Engineer: An arginine sits among the greasy side chains on one helical face of our target, a caspase recruitment domain from the beetle Popillia japonica. The binder is a nanobody, numbered sequentially along its chain.

The target sequence is: MDIKQVLTLRNLHSNIVHQCNFQMLLPHLMEHCVFSREDYPLCHKNGIHLGDEILFVLPTKGPQAFNHFVRALEETKQQNIADHIMKTLNEF

The starting nanobody is: QVQLVESGGGLVQTGGSLRLSCAASGRTFSLINMGWFRQAPGKEREFVSSINSDGSRTFYANSVKGRFTISRDNAKNTVYLQMNSLKAEDTAVYYCAAGVNFPYGGRPRLVVLYWGQGTQVTVSS

Folding the sequences together gives this model.
């Protein structure tokens, strides 16, 4: 993941963790091969703990992980969060 | 992109001291958190120490607290690890790391984006 993308997620960390429905995101992130079978224990976490975990590992999930995360937000009707992330990235 | 080059490793006797340096090339060094990790033979890479971008906060693994000191010089784009009171268990390849601290369970943890090539530290009795 590019450093500007990582900084965007860090700067918005609190907003994403508190506003995003990560339980809805997980199946889409697994479908796009962002997460693998080794990440399956994440399915047993809830709320802020799940958000913290996903945002912590996401930067290590390859060069397309950011784009897949934004796409997952769009696919799960969380467009307002996706838009906020993209606006913040573009201000770099 | 950031390139990291470690130096200062070597052979030292138990109780001795060693200073590792990591020179960062590229740009935005002042925006990046820096750290040190180590990997002993047959073990996984483990966190040693980290320092935030302006140097105001430092973090240490329990196994090195009181013995190791991390510092940075942003004018020289360099991070240092002063290692004192060295023990045989400190024998490892030490890796410089650059990344971003994320909130995690109420504490920041370093997400590593760039690794150095590593420098060998060997502590003999």
């Amino acid at each position: 993941m590019d450093i500007k993308q990582v900084l965007t997620l860090r700067n918005l960390h609190s907003n994403i963790v508190h506003q995003c429905n990560f339980q809805m995101l997980l199946p889409h992130l697994m479908e796009h091969c962002v997460f693998s079978r080794e990440d399956y224990p994440l399915c047993h976490k809830n709320g802020i703990h799940l958000g913290d975990e996903i945002l912590f590992v996401l930067p290590t999930k390859g060069p397309q992980a950011f784009n897949h995360f934004v796409r997952a937000l769009e696919e799960t009707k969380q467009q307002n969060i996706a838009d906020h992330i993209m606006k913040t990235l573009n201000e770099f | 992109q950031v390139q990291l080059v470690e130096s200062g490793g070597g052979l030292v006797q138990t109780g001795g001291s060693l200073r590792l340096s990591c020179a960062a090339s590229g740009r935005t060094f002042s925006l990046i958190n820096m750290g040190w990790f180590r990997q002993a033979p047959g073990k996984e890479r483990e966190f040693v120490s980290s320092i935030n971008s302006d140097g105001s906060r430092t973090f240490y693994a329990n196994s090195v607290k009181g013995r190791f000191t991390i510092s940075r010089d942003n004018a020289k784009n360099t991070v240092y690890l002063q290692m004192n009171s060295l023990k045989a268990e400190d024998t490892a390849v030490y890796y410089c790391a650059a990344g971003v601290n994320f909130p995690y369970g109420g504490r920041p943890r370093l997400v590593v984006l760039y690794w150095g090539q590593g420098t060998q530290v060997t502590v003999s009795s």

How does it sit on the target?

Analyst: Every structure and effect on binding here is computed, not measured. CDR3 supplies most of the contact, lying across the target's V6, L7, L9, L55, F56 and P59 and reaching H13, D52, E53 and that arginine, R10. CDR1 touches the target's I3. Each mutant is compared with the working design, the best so far.

Engineer: How would P103→S in the binder's CDR3 change engagement?

Analyst: It is predicted to weaken it greatly. The proline rests against the target's H13 and hydrogen-bonds to it through the backbone. With serine, no reliable bound arrangement emerges. Proline restricts backbone motion, so it may be holding the loop in shape.

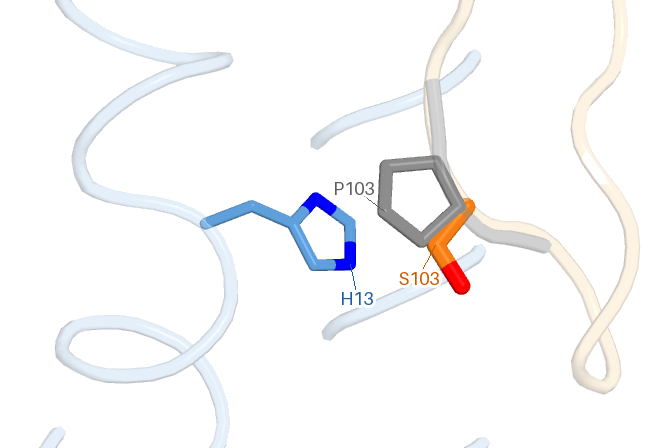
P103→S beside target H13, with the old side chain gray, the new one orange and target residues blue. The close-ups each come from a single predicted structure, whose polar contacts are dashed; the text goes by what most predictions agree on, which may be fewer bonds.

Engineer: Give a verdict on T28→F + G105→F: tighter, looser or the same?

Analyst: Tighter, in the prediction. In CDR1, T28 has no stable contact, whereas F28 lies against the target's I3 and K4. In CDR3, glycine offers a backbone hydrogen bond to the target's D52, while F105 spreads over H49, D52 and E53. Both rings cover more surface, but their contributions cannot be separated. Both enter the working design.

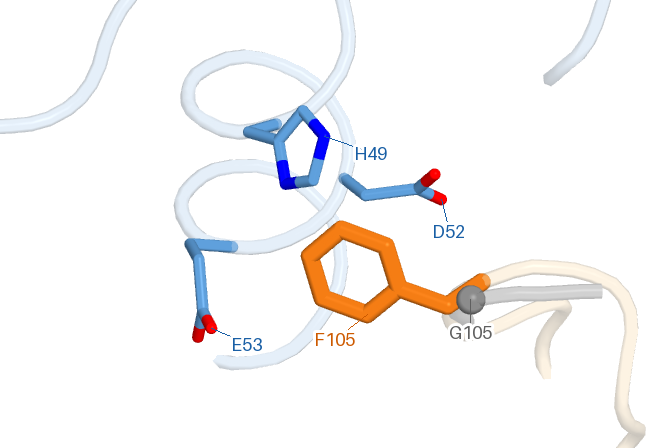
G105→F with target H49, D52 and E53.

Engineer: Is P103→H expected to keep, gain or lose binding?

Analyst: It is likely to lose binding. Histidine preserves both the backbone bond and the packing with the target's H13, but the binder's F102 slips off target F56. Touching H13 seems insufficient without proline's stiffness.

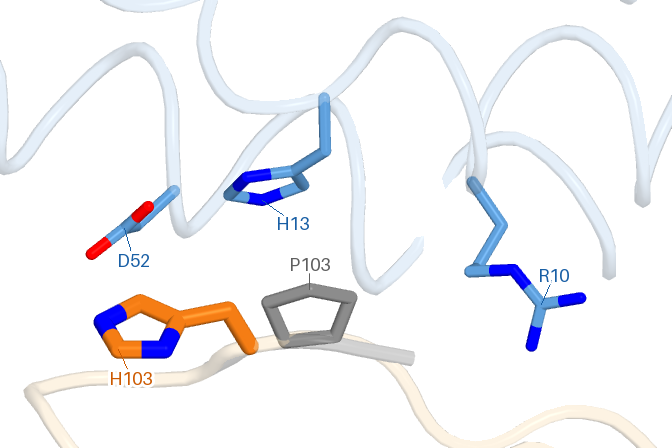
P103→H with target R10, H13 and D52.

Engineer: Does N101→F improve on the working design?

Analyst: No, predicted binding is on a par. Either side chain at this CDR3 position only grazes the target's R10, so the ring finds little to cover. The binder's F102 again leaves target F56, this time without evident cost.

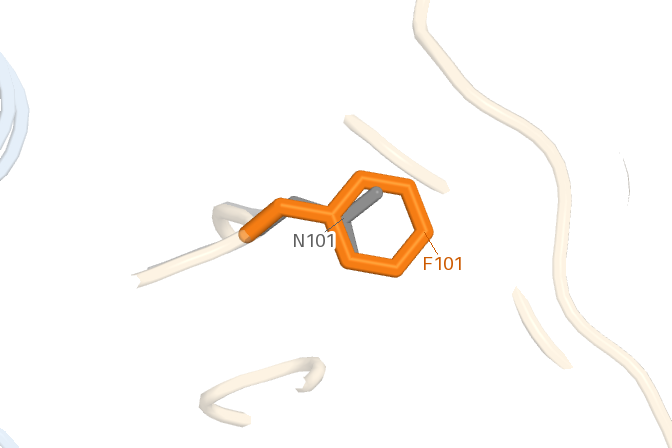
N101→F, with no target residue near enough to be drawn.

Engineer: What does L113→R do to engagement?

Analyst: The model has it weakening sharply. This CDR3 leucine sits against the target's V6 and P59, and the arginine mutant finds no convincing placement. A long, charged side chain probably suits that nonpolar patch poorly.

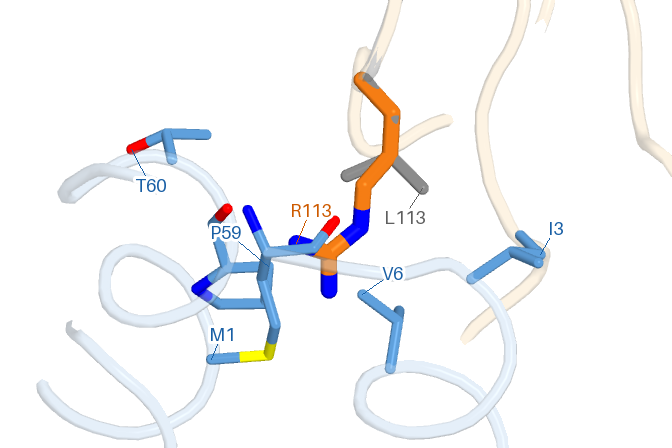
L113→R laid onto the working design's pose, with target M1, I3, V6, P59 and T60.

Engineer: Tighter, looser or the same with I32→M?

Analyst: About the same, as modelled. Methionine takes over isoleucine's CDR1 contact with the target's I3, one hydrophobic chain for another. The binder's V100 also loses its hold on target V6, L7 and R10, and the contacts do not explain why that costs so little.

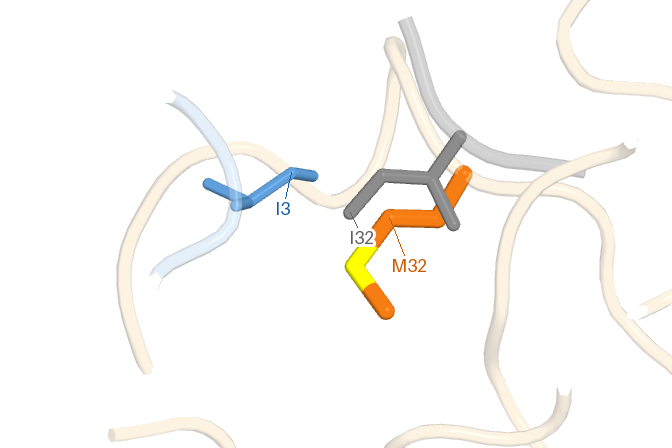
I32→M next to target I3.

Engineer: Should F102→L keep, gain or lose binding?

Analyst: It is expected to keep it. The phenylalanine lies at the center of the site, touching the target's V6, L9, R10, H13, L55, F56 and P59. Leucine reaches only R10, F56 and P59. Despite that smaller footprint, an aromatic ring appears not to be essential.

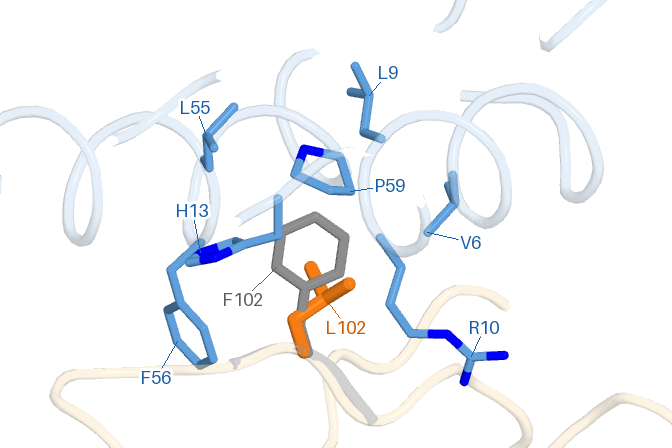
F102→L among target V6, L9, R10, H13, L55, F56 and P59.

Engineer: Is binding improved by L31→W?

Analyst: No, the computed binding is about level. Leucine and tryptophan both lean on the target's L7 from CDR1, and the extra bulk picks up no new partner.

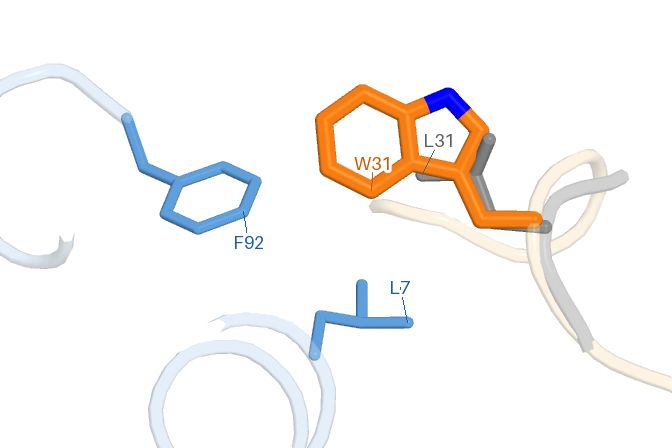
L31→W with target L7 and F92.

Engineer: How does engagement respond to Y104→W + V112→D?

Analyst: It is predicted to fall steeply. In CDR3, Y104 hydrogen-bonds to the target's E53 and packs against E53 and F56, while V112 just brushes T60. The mutant has no dependable bound structure. The larger ring may not fit, or the new charge may disturb the loop, but neither can be singled out.

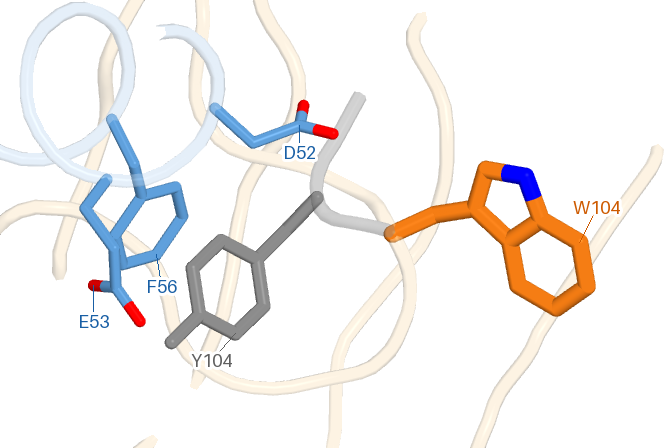
Y104→W laid onto the working design's pose, with target D52, E53 and F56.

Engineer: What is the verdict on F28→M?

Analyst: Much the same predicted binding. Methionine keeps the target's I3 but gives up K4, and the binder's F102 loses target F56. This CDR1 position does not seem to need a ring, and the working design retains F28.

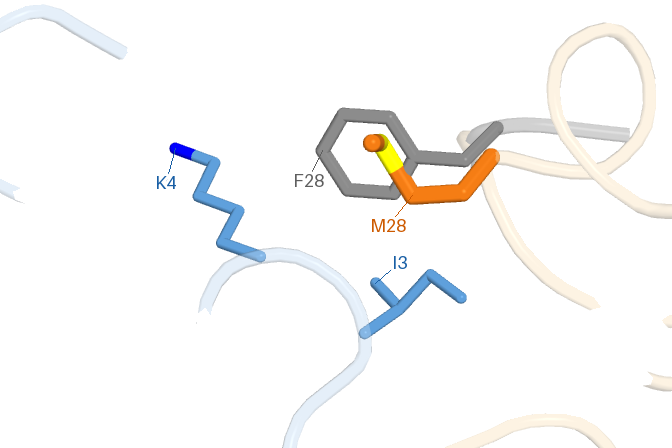
F28→M with target I3 and K4.

Engineer: Would V111→W keep, gain or lose binding?

Analyst: It is likely to lose some. The CDR3 valine nestles against the target's F56, and tryptophan touches both F56 and T60. The added contact does not account for the decline, though a bulky ring might seat the loop less well.

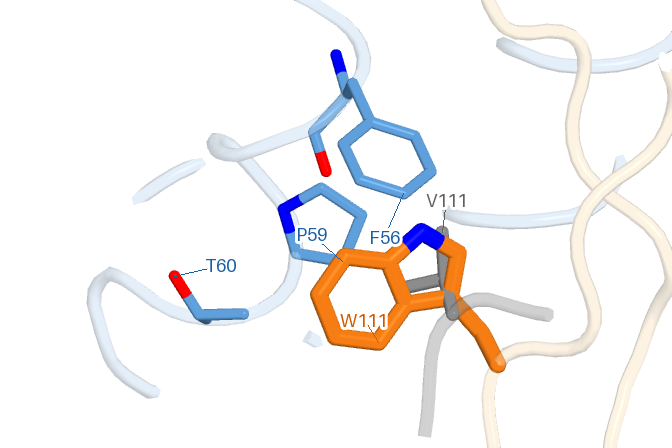
V111→W with target F56, P59 and T60.

Engineer: Does N33→D bind better than the working design?

Analyst: Yes, predicted binding improves. In CDR1, asparagine has no lasting target contact, but the similarly sized aspartate forms a salt bridge with the target's R10. That charge pairing apparently outweighs the loss of binder F28 on target I3 and binder F102 on target F56. D33 is carried forward.

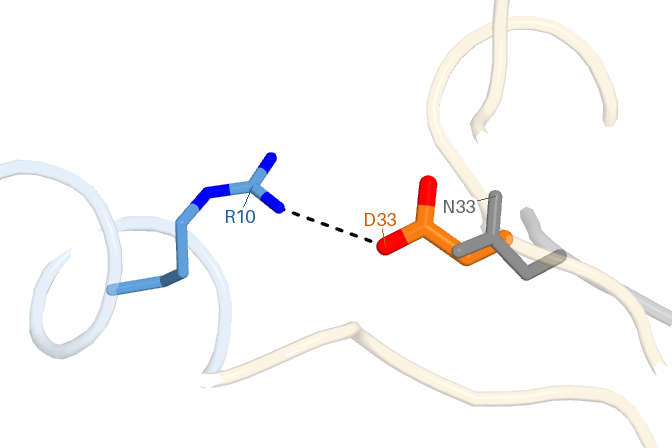
N33→D with target R10.

Engineer: How would V100→T + Y114→N, both in CDR3, affect engagement?

Analyst: They weaken it in the model. Valine covers the target's V6, L7 and R10, and threonine drops L7. Tyrosine rests on the target's I3, which asparagine no longer holds. The binder's L113 gains target P59, but both swaps put small polar groups by nonpolar surface, and either could be responsible.

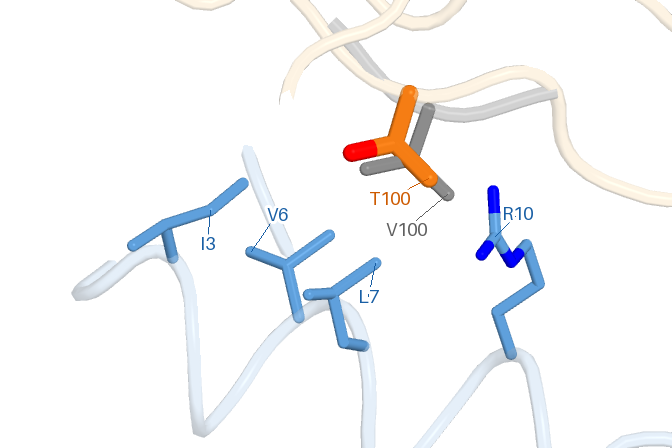
V100→T with target I3, V6, L7 and R10.

Engineer: And P103→A: tighter, looser or the same?

Analyst: Looser, by prediction. Proline's packing on the target's H13 gives way to a backbone hydrogen bond alone. The binder's F102 picks up H13, while F105 stops packing against target D52. As with serine and histidine, a less constrained loop could be the cause.

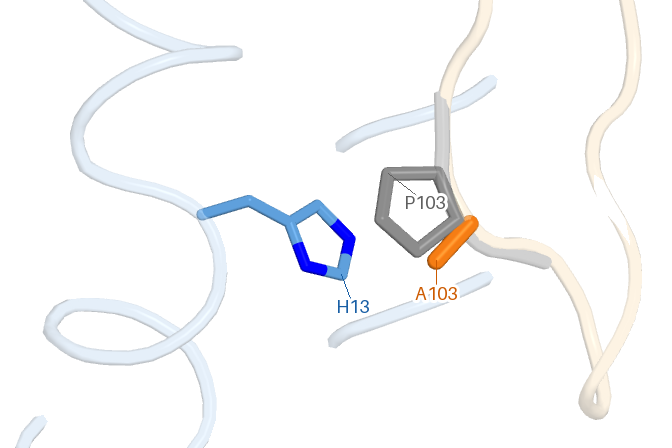
P103→A beside target H13.

Engineer: Is L113→D likely to keep, gain or lose binding?

Analyst: A large loss is expected. Leucine touches the target's V6, whereas aspartate touches I3 instead. The binder's V111 comes away from target F56 and P59, and F105 loses its backbone bond to target D52. Both charges fare badly here, suggesting that this hydrophobic contact helps seat the whole loop.

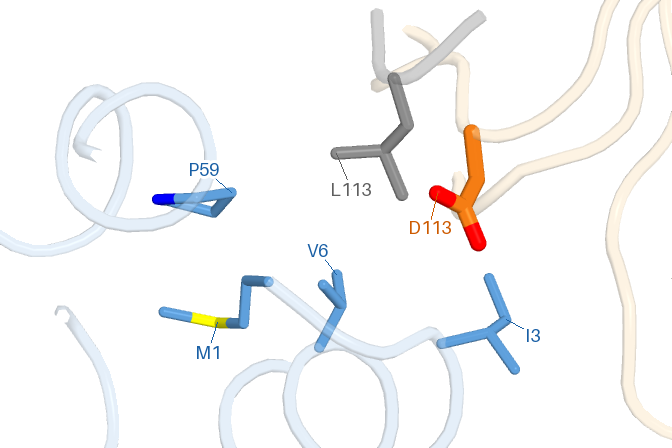
L113→D with target M1, I3, V6 and P59.

Engineer: Is Y104→F + Y114→I an improvement?

Analyst: No, modelled binding is comparable. F104 forfeits the hydrogen bond to the target's E53 but lies against D52, E53 and F56. I114 lets go of the target's I3, while the binder's F28 regains it. The hydroxyl at 104 looks dispensable, although the swaps might offset each other.

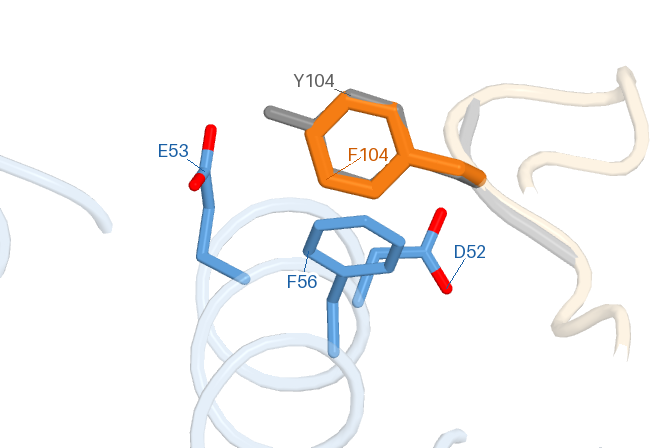
Y104→F with target D52, E53 and F56.

Engineer: What happens to engagement with L31→I + P103→N?

Analyst: It is predicted to weaken. Isoleucine keeps leucine's contact with the target's L7. Asparagine still packs against the target's H13 and adds a backbone bond, so the contacts offer no explanation. The result fits the other proline replacements, but I31 may share the blame.

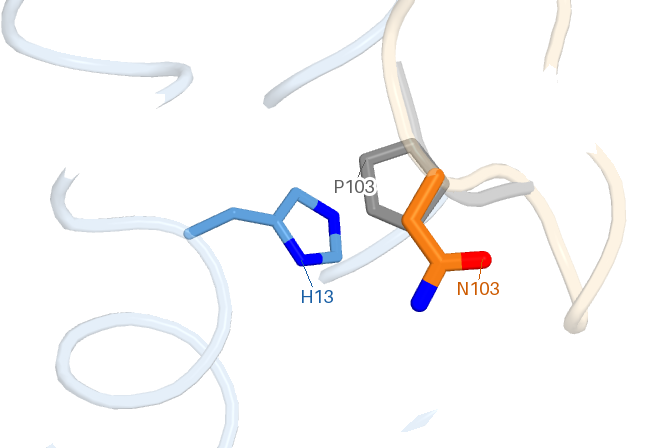
P103→N beside target H13.

Engineer: Your verdict on Y114→W?

Analyst: Tighter, as computed. Both rings rest on the target's I3, and with tryptophan the binder's Y104 gains target D52 while L113 gains target P59. The broader ring may cover I3 more fully and help CDR3 settle. W114 joins the working design.

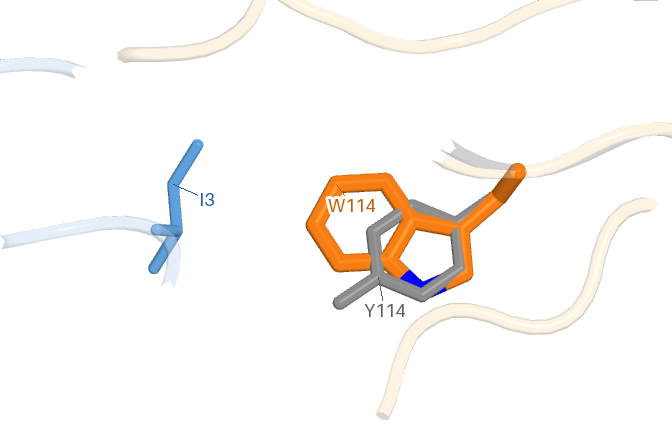
Y114→W next to target I3.

Engineer: Does F102→I keep, gain or lose binding?

Analyst: It is likely to lose binding. Phenylalanine touches the target's V6, L9, R10, L55 and P59, but isoleucine meets only F56. The binder's Y104 also leaves target D52, and L113 leaves target V6. Leucine is tolerated in an earlier working design, so the trouble may be isoleucine's branching close to the backbone.

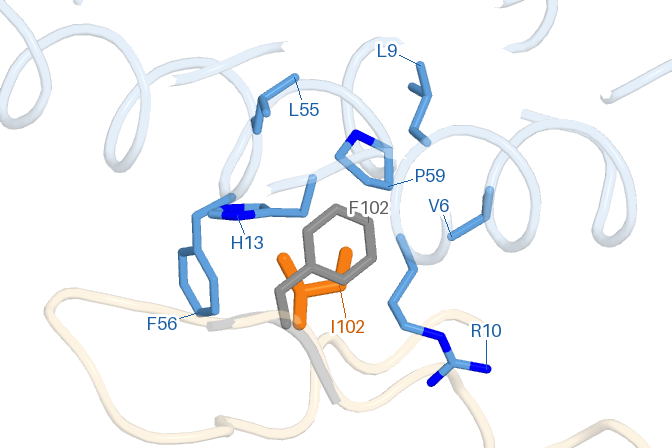
F102→I among target V6, L9, R10, H13, L55, F56 and P59.

Engineer: Which design comes out best overall?

Analyst: The one with T28→F + N33→D + G105→F + Y114→W. It is predicted to bind far better than the starting nanobody, and its interface is modelled with confidence.

Its sequence is: QVQLVESGGGLVQTGGSLRLSCAASGRFFSLIDMGWFRQAPGKEREFVSSINSDGSRTFYANSVKGRFTISRDNAKNTVYLQMNSLKAEDTAVYYCAAGVNFPYFGRPRLVVLWWGQGTQVTVSS

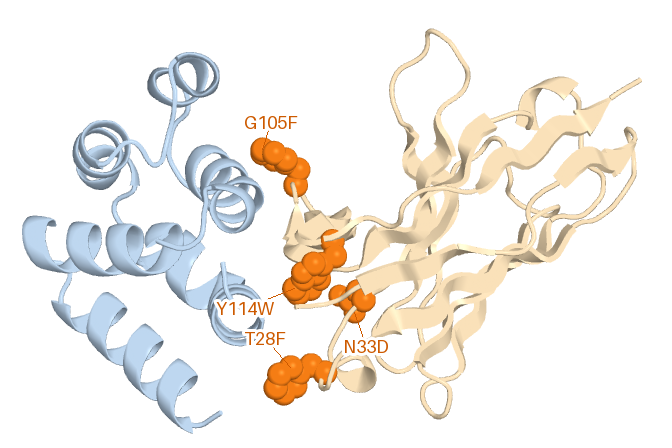
The final complex, with the target pale blue, the binder pale orange and the side chains that differ from the start as orange spheres.

Engineer: What does this target want from a binder?

Analyst: The predictions favor a hydrophobic CDR3 with a well-placed negative charge nearby in CDR1. The binder's V100, F102, V111 and L113 cover the target's nonpolar face from V6 and L7 across to F56 and P59, while D33 pairs with target R10. Proline is preferred at binder position 103, against target H13. Aromatic rings at 104 and 105 lie over the target's D52 and E53, and tryptophan at 114 suits target I3. Binder positions 28, 31 and 32 accept the other hydrophobic side chains tried singly, with no clear gain.

The predictions argue against replacing the binder's P103, putting either charge at 113, or using isoleucine at 102 or tryptophan at 111. The pairs V100→T + Y114→N and Y104→W + V112→D are also disfavored, though neither result can be pinned on one swap.